# Tuning an antibody against rat prolactin-inducible protein homolog

The target, rat prolactin-inducible protein homolog: QDNETIPQPLLFQLNVPSTPDENQEVDMSLTLQTQYKECLVVKAYLISNTPVDGGFNYIQTRCICNDHPTTLYWTFVVTQTLTFRIMVDIVKDKGICPNNVAVVPISGNRYFTDRTVYVN

The starting antibody Fv: VH: QITLKESGPTLVKPTQTLTLTCSFSGFSLSTSDTDVGWIRQPPGKALEWLALILPSDLEFHTTSLKTRLTISKDTSKNQVVLTMTNMDPVDTATYYCARLYEGYDSPGDYFDIWGQGTTVTVSS VL: ELVLTQPPSVSAAPGQKVTISCSGSSSKAEDLELSWYQQLPGTAPKLLIYDDDQRPSGIPDRFSGSKSGTSATLGITGLQTGDEADYYCGTWELPKYQTVFGGGTELTVL

A model of the two together, with the target as the first chain:
Amino acid sequence: QDNETIPQPLLFQLNVPSTPDENQEVDMSLTLQTQYKECLVVKAYLISNTPVDGGFNYIQTRCICNDHPTTLYWTFVVTQTLTFRIMVDIVKDKGICPNNVAVVPISGNRYFTDRTVYVN
Amino acid sequence: QITLKESGPTLVKPTQTLTLTCSFSGFSLSTSDTDVGWIRQPPGKALEWLALILPSDLEFHTTSLKTRLTISKDTSKNQVVLTMTNMDPVDTATYYCARLYEGYDSPGDYFDIWGQGTTVTVSS
Amino acid sequence: ELVLTQPPSVSAAPGQKVTISCSGSSSKAEDLELSWYQQLPGTAPKLLIYDDDQRPSGIPDRFSGSKSGTSATLGITGLQTGDEADYYCGTWELPKYQTVFGGGTELTVL
């Protein structure tokens, strides 16, 4: 059997506070780094079943290259306990990386996780 | 082999509440990352998506029916349940449950496994 | 709100090629991945194409998908009478996270 493995395209590190701050706001961050030599185009976005005020609906599309990690930020208002999903897709969109140099991996093109922000 | 099967009444009267159950074989809802949706199709008409439930219990509903639909999981029975209130003859359709694939292999979302469907007639 | 438009019907002779179009109503459709479903008479839909142009295991290569801009195309070569079915395109609409299906296309093999 072939022992060769292909590394996952992205390292994915998420920081979401478990409760909102004194202003009912959540500041969350997502740090991404490609494990490929080539750049990747990443689309990151949040989904919930209830309306959320502030930057929750901000869809971020970024060119992620090998030379340094990239951190994406969302700030949004949470007044009731909220469970949401963060989605990170590697996509084929053009015009995001300089000279369209990004690649689309054969696999490992989607990352997601769920988080809950609690309101007492 | 993963299979889905819908069950419930085939005839309901107007204003009654419809409850449909989707039963799963070949995997466990309690341990899986499976998203489950419901789609209906009136006789001779197009597919209409109704609702989706995620492993985290996040629920999504088509906007036009949002106040009438509830979707829930019973992981002890390995089932997903759709409830639709205030049934009307226009709700006569075949109702399907289906698995939404959200694996890390693919940036898109699509229904890769469907149940056989159950036909519900709403009539006085 | 995104609408996917398909022709109501198409037809071709056995052995021939047919294409079925799916057009998105807004520029947002350019960024969305499309899927195609086959519904044989009296049966549940079955996934044919995902991520615009990928075939699941078990789907023969005479079924193909493509997408350009806001328009997608399902191609079927070597038509067989068993291909008579309704065909639906579909996608997820964001940020609402809603599934959108096309109106369906009835394929007749004459």

The site spans strands bearing Tyr45, Ile47, Arg85, Arg110 and Phe112, and loops bearing Asn49, Lys92 and Asn109. Binder residues are marked VH or VL, unmarked residues are the target's, and numbering is sequential along each chain. All structures and binding effects are computed estimates, not measurements.

## Trial 1

What would you expect from tyrosine, histidine, tryptophan and glutamine in place of VH Leu54, Ser56, Ser106 and Pro107? The originals respectively meet Arg85, hydrogen-bond to Asp114, graze Arg110, and contact Asp89 and Arg110.

Far weaker binding is predicted. No reliable pose emerges, perhaps because the larger side chains crowd the interface. The starting design remains the reference, our best so far.

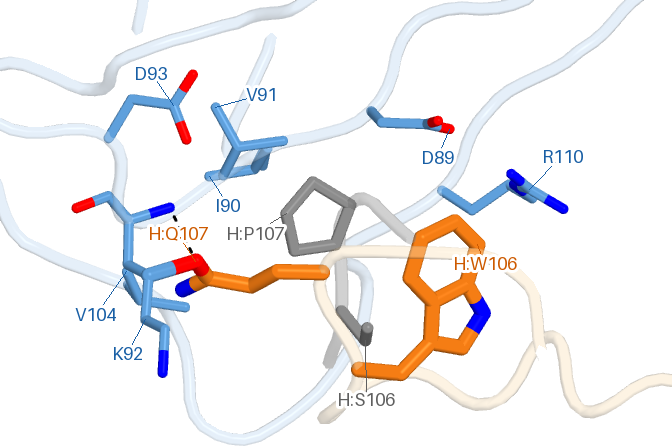
Glutamine and tryptophan (orange) replace VH Pro107 and Ser106 (gray, overlaid) near target Asp89 and Arg110 (blue). These views use one predicted model apiece and draw its polar contacts as dashes; the text counts only contacts that most of the models share.

## Trial 2

VH Tyr104 contacts Gly108 and Asn109, VH Ser106 grazes Arg110, VH Asp109 salt-bridges Arg110, and VL Leu94 meets Tyr45. Which word describes binding with serine, valine, serine and lysine in their respective places?

Unchanged, roughly, in the prediction. VH Ser104 preserves backbone bonding and VH Ser109 hydrogen-bonds to Arg110. VL Lys94 pairs with Asp89 but approaches positive Arg110, effects that may cancel.

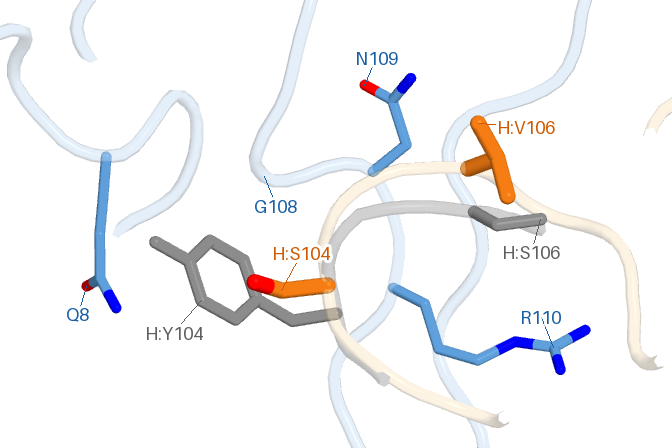
VH Ser104 and Val106 near Gly108, Asn109 and Arg110.

## Trial 3

Is binding kept, gained or lost with glutamate in place of VH Tyr104, which contacts Gly108 and Asn109, and tyrosine in place of VL Asp31, near Asp93?

It is expected to be kept, in a shifted pose. The repulsion at Asp93 disappears, but VH Glu104 approaches Glu4, possibly trading one penalty for another.

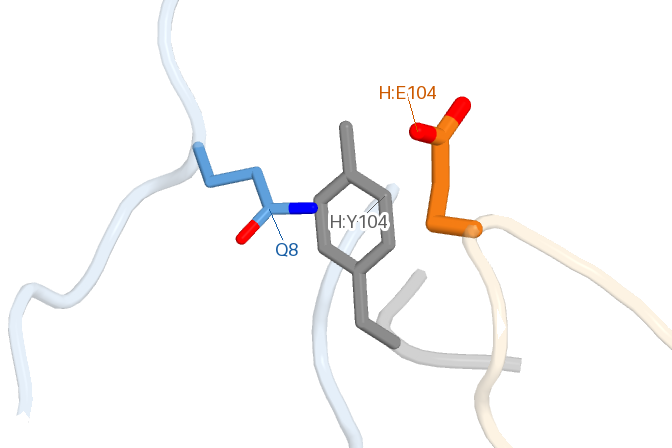
VH Glu104 near Gln8, with the old binder overlaid.

## Trial 4

VH Glu102 salt-bridges Arg85 and meets Phe112, while VH Pro107 contacts Asp89 and Arg110. What might valine and phenylalanine in their respective places do to binding?

They are predicted to strengthen it, and this becomes the reference. VH Val102 retains Phe112, and VH Phe107 rests against Val104 and Asn109. Nonpolar packing may outweigh the lost salt bridges to Arg85 and, elsewhere, Lys92.

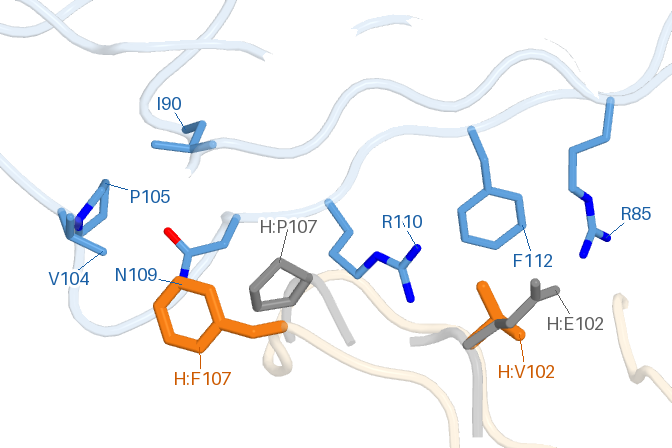
VH Phe107 and Val102 among Arg85, Val104, Asn109 and Phe112.

## Trial 5

Take serine in place of VH Tyr104, which lies along Gly108 to Tyr111, and phenylalanine in place of VH Tyr110, which lacks a steady partner. What is the effect?

Negligible, as modelled. VH Ser104 keeps the backbone bonds, which need no ring, and hydrogen-bonds to Glu4.

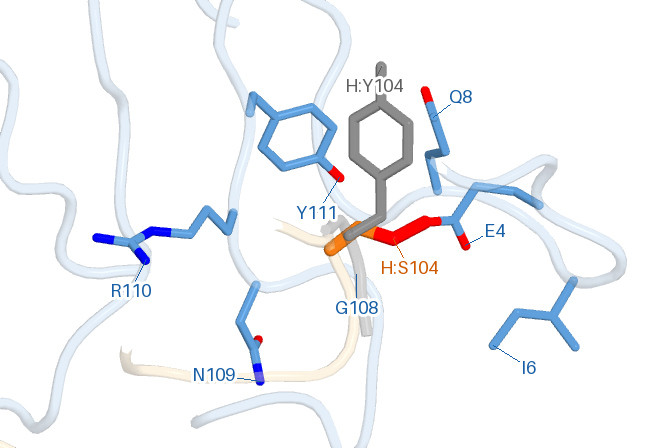
VH Ser104 near Glu4, Gly108 and Asn109.

## Trial 6

How does binding fare with glutamate and serine in place of VH Asp33 and Asp109, and isoleucine and asparagine in place of VL Pro95 and Lys96? Only VH Asp109 has a steady partner, Arg110.

It is expected to gain, and all four carry forward. VL Ile95 reaches Ile59, while VH Ser109 hydrogen-bonds to Arg110. The hydrophobic contact plausibly helps, though no replacement is isolated.

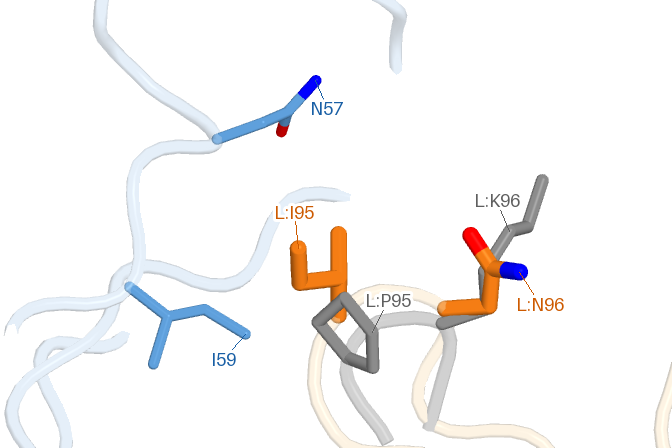
VL Ile95 and Asn96 near Asn57 and Ile59.

## Trial 7

What would you expect from serine in place of VH Tyr104, now backbone-bonded to Arg110, and valine in place of VH Ser106, which brushes Asn109 and Arg110?

The predicted result is weaker binding. VH Ser104 bonds to the Gly108 and Asn109 backbone instead, and valine adds little. The contacts do not clearly explain the decline.

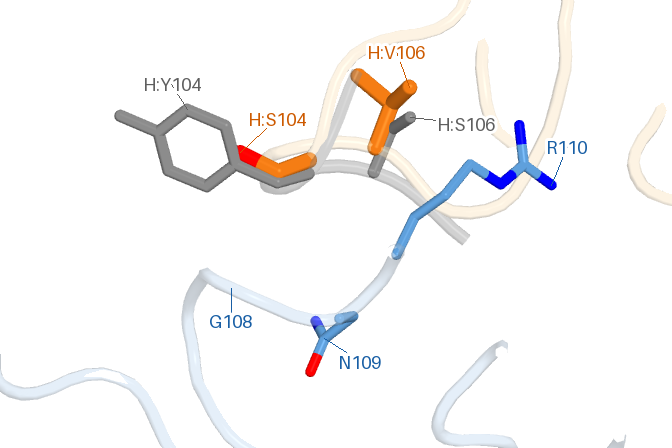
VH Ser104 and Val106 beside Gly108, Asn109 and Arg110.

## Trial 8

Which word fits tryptophan in place of VH Phe107, now against Lys92, together with glutamine in place of VL Trp92, which grazes Arg110?

Improvement, by prediction, giving a new reference. VH Trp107 lies against Lys92, Val104 and Asn109 and hydrogen-bonds to the Ile90 backbone, while VL Gln92 has no steady partner. The broad indole and its NH may suit this loop surface, though either replacement could contribute.

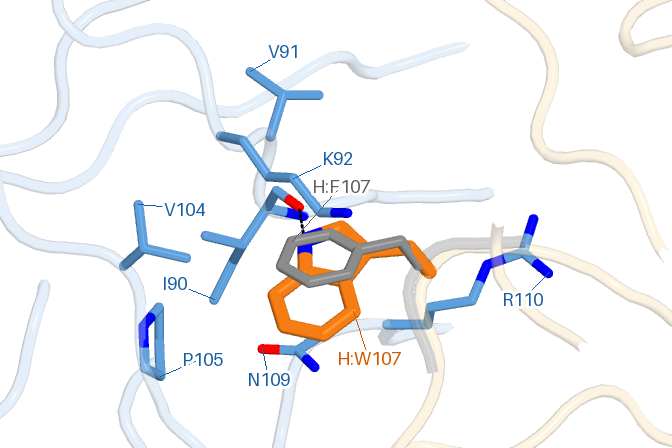
VH Trp107 among Ile90, Lys92, Val104 and Asn109.

## Trial 9

VH Tyr104 now lines Gly108 to Phe112, VH Ser106 brushes that stretch, and VH Trp107 holds its loop contacts. Is binding kept with serine, leucine and tyrosine in their respective places, plus asparagine in place of unengaged VL Asp52?

The prediction suggests so. VH Tyr107 meets Asp89 and Asn109, and VH Asp105 takes over backbone bonds to Gly108 and Asn109, perhaps compensating for those lost.

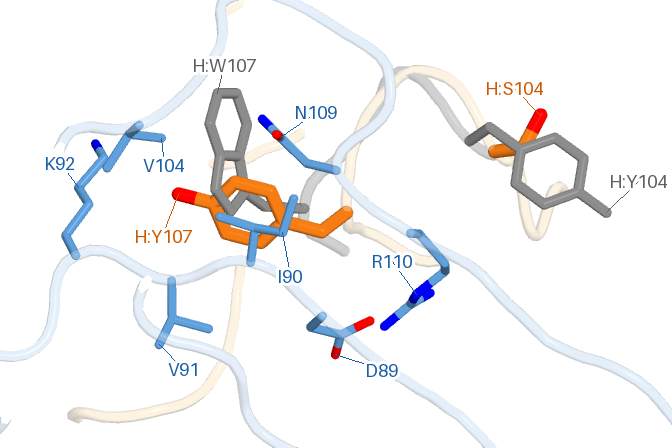
VH Tyr107 and Ser104 near Asp89, Asn109 and Arg110.

## Trial 10

What happens to binding with proline in place of VH Trp107, against Lys92, Val104 and Asn109, and glutamate in place of VL Asp31, now salt-bridged to Lys43?

Little, as modelled. Glutamate preserves the bridge, and proline retains Asn109 and a backbone bond to Arg110. New contacts from VH Tyr104 and Asp105 may offset the missing indole.

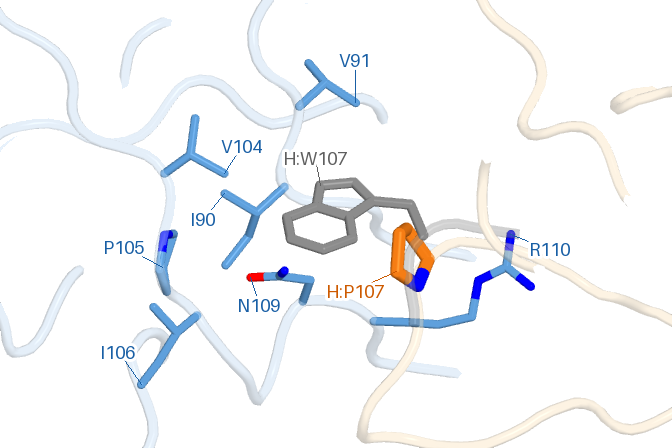
VH Pro107 near Val104, Asn109 and Arg110.

## Trial 11

Consider tryptophan in place of VL Asp31, the partner of Lys43, and alanine in place of VL Asp51, which grazes Lys92. What is your forecast?

Decline, and the predicted loss is large. Neither newcomer holds a contact. Removing acids near these lysines may be costly, even though VL Glu30 picks up Lys43.

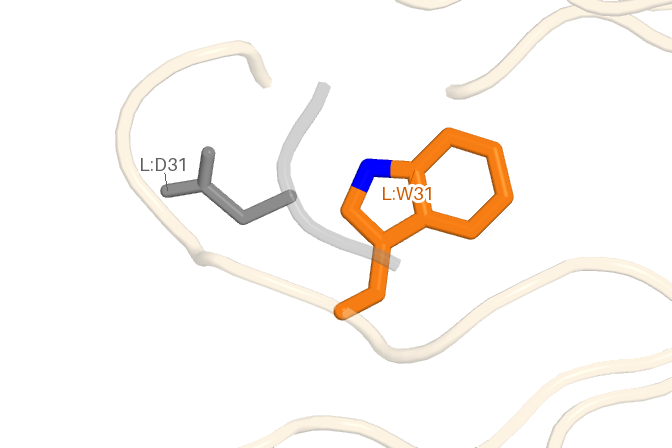
VL Trp31 with the old binder overlaid and no target residue close enough to draw.

## Trial 12

VH Tyr104 lines Gly108 to Phe112, VH Ser106 brushes that stretch, VH Tyr110 is unengaged, and VL Leu94 meets Tyr45. Does binding hold, rise or fall with serine, threonine, phenylalanine and glutamate in their respective places?

It is expected to hold. VH Ser104 retains backbone bonding, and VL Glu94 takes Lys43 from VL Asp31, apparently an even exchange.

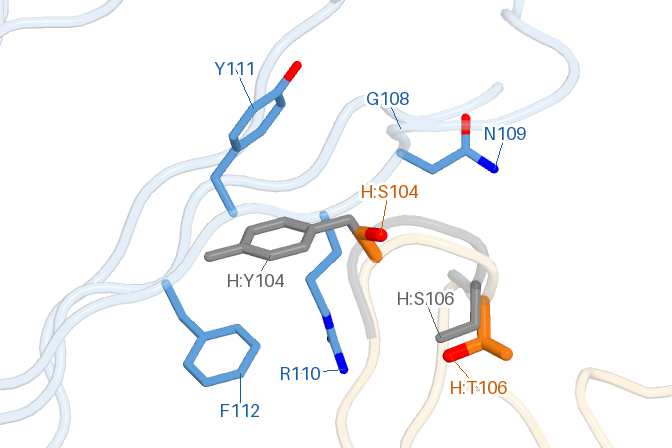
VH Ser104 and Thr106 along Gly108 to Phe112.

## Trial 13

What would you expect from serine in place of VH Tyr104, along Gly108 to Phe112, and aspartate in place of VH Ser109, hydrogen-bonded to Arg110?

The computed outcome is weaker binding. Aspartate salt-bridges Arg110, but VH Gly108 loses its bond there, VH Ser104 holds only Asn109, and VL Asp31 releases Lys43. These losses may outweigh the added charge pair.

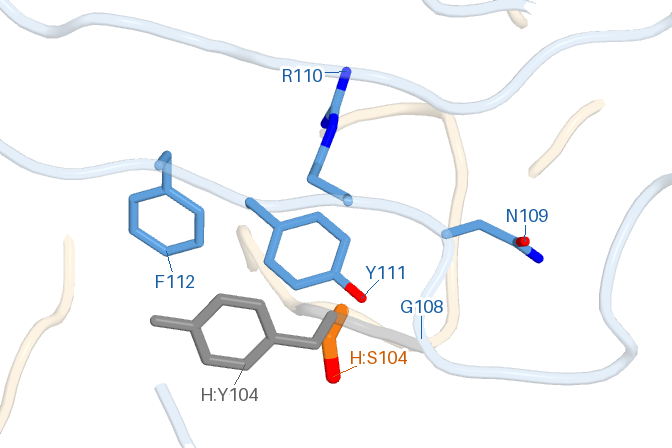
VH Ser104 beside Asn109, Arg110 and Tyr111.

## Trial 14

Which word fits lysine in place of VH Ser106, brushing Asn109 and Arg110, with phenylalanine in place of VH Trp107, which contacts Ile90, Lys92, Val104 and Asn109?

Decline, as computed. Lysine bonds to the Ile106 backbone, but phenylalanine loses Lys92 and the Ile90 hydrogen bond. Since proline is tolerated here, the lysine or disturbed neighbouring contacts may share the blame.

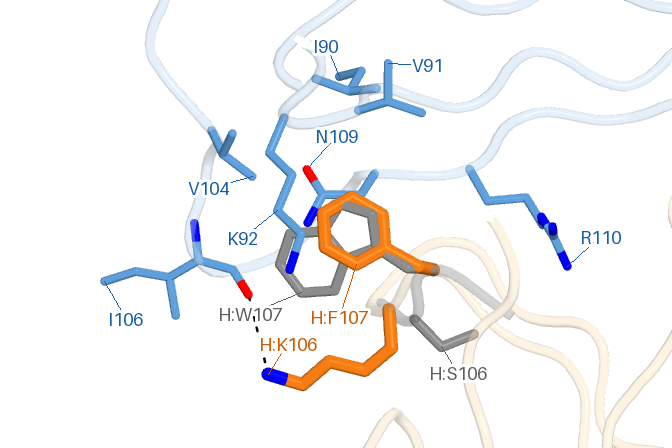
VH Phe107 and Lys106 near Ile90, Val104 and Ile106.

## Trial 15

Is binding kept, gained or lost with glutamate in place of VL Leu94, against Tyr45, and serine in place of unengaged VL Thr99?

Kept, according to the prediction. Glutamate still meets Tyr45 and pairs with Lys43, but VL Asp31 loses that bridge, and nearby Asp89 may repel the new acid.

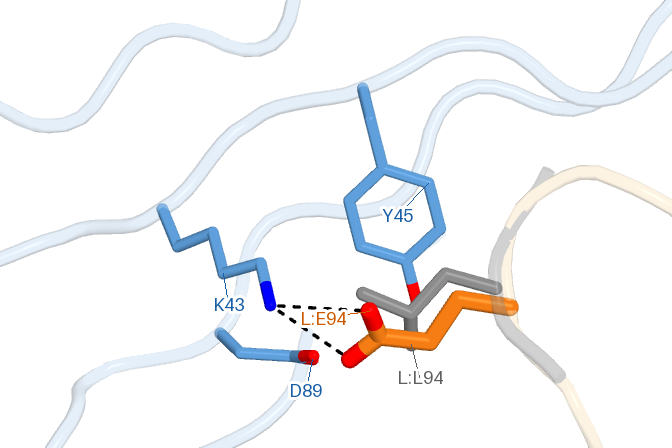
VL Glu94 among Lys43, Tyr45 and Asp89.

## Trial 16

VL Ile95 meets Tyr45 and Ile59, while VL Tyr97 covers Ile47 and hydrogen-bonds to Arg85. What might arginine and valine in their respective places do to binding?

Nothing much is expected. Both preserve the packing, and arginine's hydrogen bonds to Asn57 and the Leu46 backbone may balance the loss at Arg85.

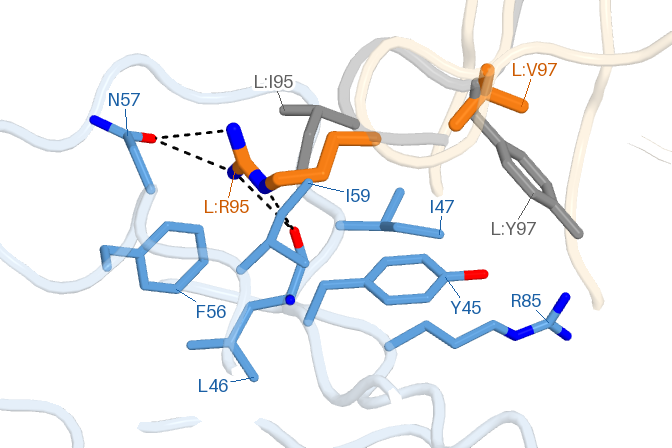
VL Arg95 and Val97 near Tyr45, Ile47, Asn57 and Ile59.

## Trial 17

What follows from alanine in place of VH Phe60, covering Ile47, Ser48 and Asn49, and methionine in place of VL Ile95, against Tyr45 and Ile59?

Decline, predicted to be steep. Methionine keeps its predecessor's partners, whereas alanine holds none, so the missing ring is the likelier cause.

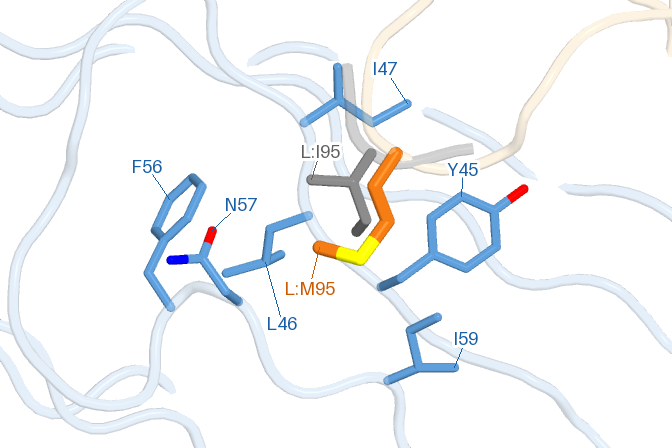
VL Met95 near Tyr45, Asn57 and Ile59.

## Trial 18

How does binding fare with serine in place of VH Asp105, skimming Ser107 to Asn109, and methionine in place of VH Trp107, contacting Ile90, Lys92, Val104 and Asn109?

It is predicted to weaken. Methionine meets Val91 and Val104 but gives up Ile90, Lys92 and Asn109, while serine merely brushes Ile106. Either replacement could loosen the loop's fit.

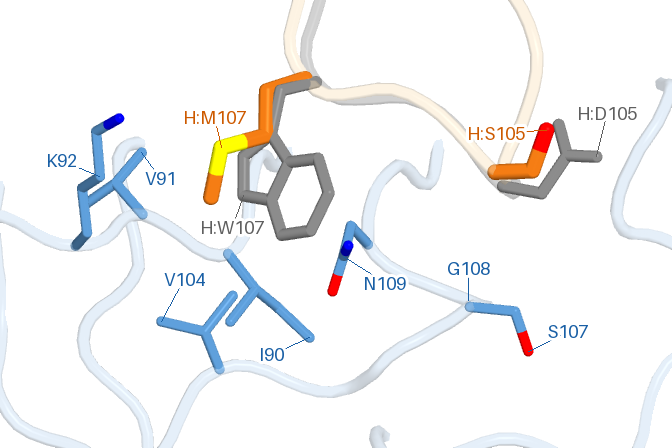
VH Met107 and Ser105 near Val91, Val104 and Asn109.

## What this target wants

The best design, from trial 8, is predicted to bind far better than the start: VH: QITLKESGPTLVKPTQTLTLTCSFSGFSLSTSETDVGWIRQPPGKALEWLALILPSDLEFHTTSLKTRLTISKDTSKNQVVLTMTNMDPVDTATYYCARLYVGYDSWGSYFDIWGQGTTVTVSS VL: ELVLTQPPSVSAAPGQKVTISCSGSSSKAEDLELSWYQQLPGTAPKLLIYDDDQRPSGIPDRFSGSKSGTSATLGITGLQTGDEADYYCGTQELINYQTVFGGGTELTVL

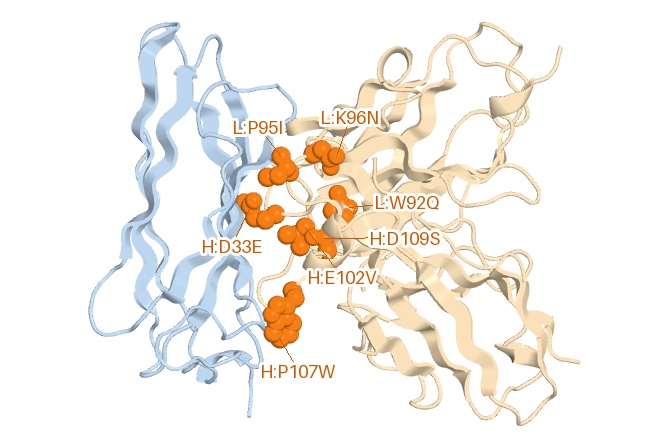
The final complex, with the target pale blue, the binder pale orange and changed side chains as orange spheres.

This design carries VH Glu33, Val102, Trp107 and Ser109, with VL Gln92, Ile95 and Asn96.

The predictions favor hydrophobic cover: aromatic VH Phe60 over Ile47 to Asn49, VH Val102 on Phe112, and VL side chains at 94, 95 and 97 with enough carbon to meet Tyr45, Ile59 and Ile47. VH Asp35 and Ser56 supply polar contacts to Arg85 and Asp114.

They also favor backbone pairing by VH Tyr104 along Gly108 to Arg110, small, neutral VH Ser109 beside Arg110, and an acid at VL 31 facing Lys43. Tryptophan suits VH 107, although variants with proline or tyrosine there do about as well.

Because replacements come in groups, the cautions are inferences: avoid shrinking VH Phe60, removing VL Asp31 and Asp51 together, or enlarging several VH contact residues at once.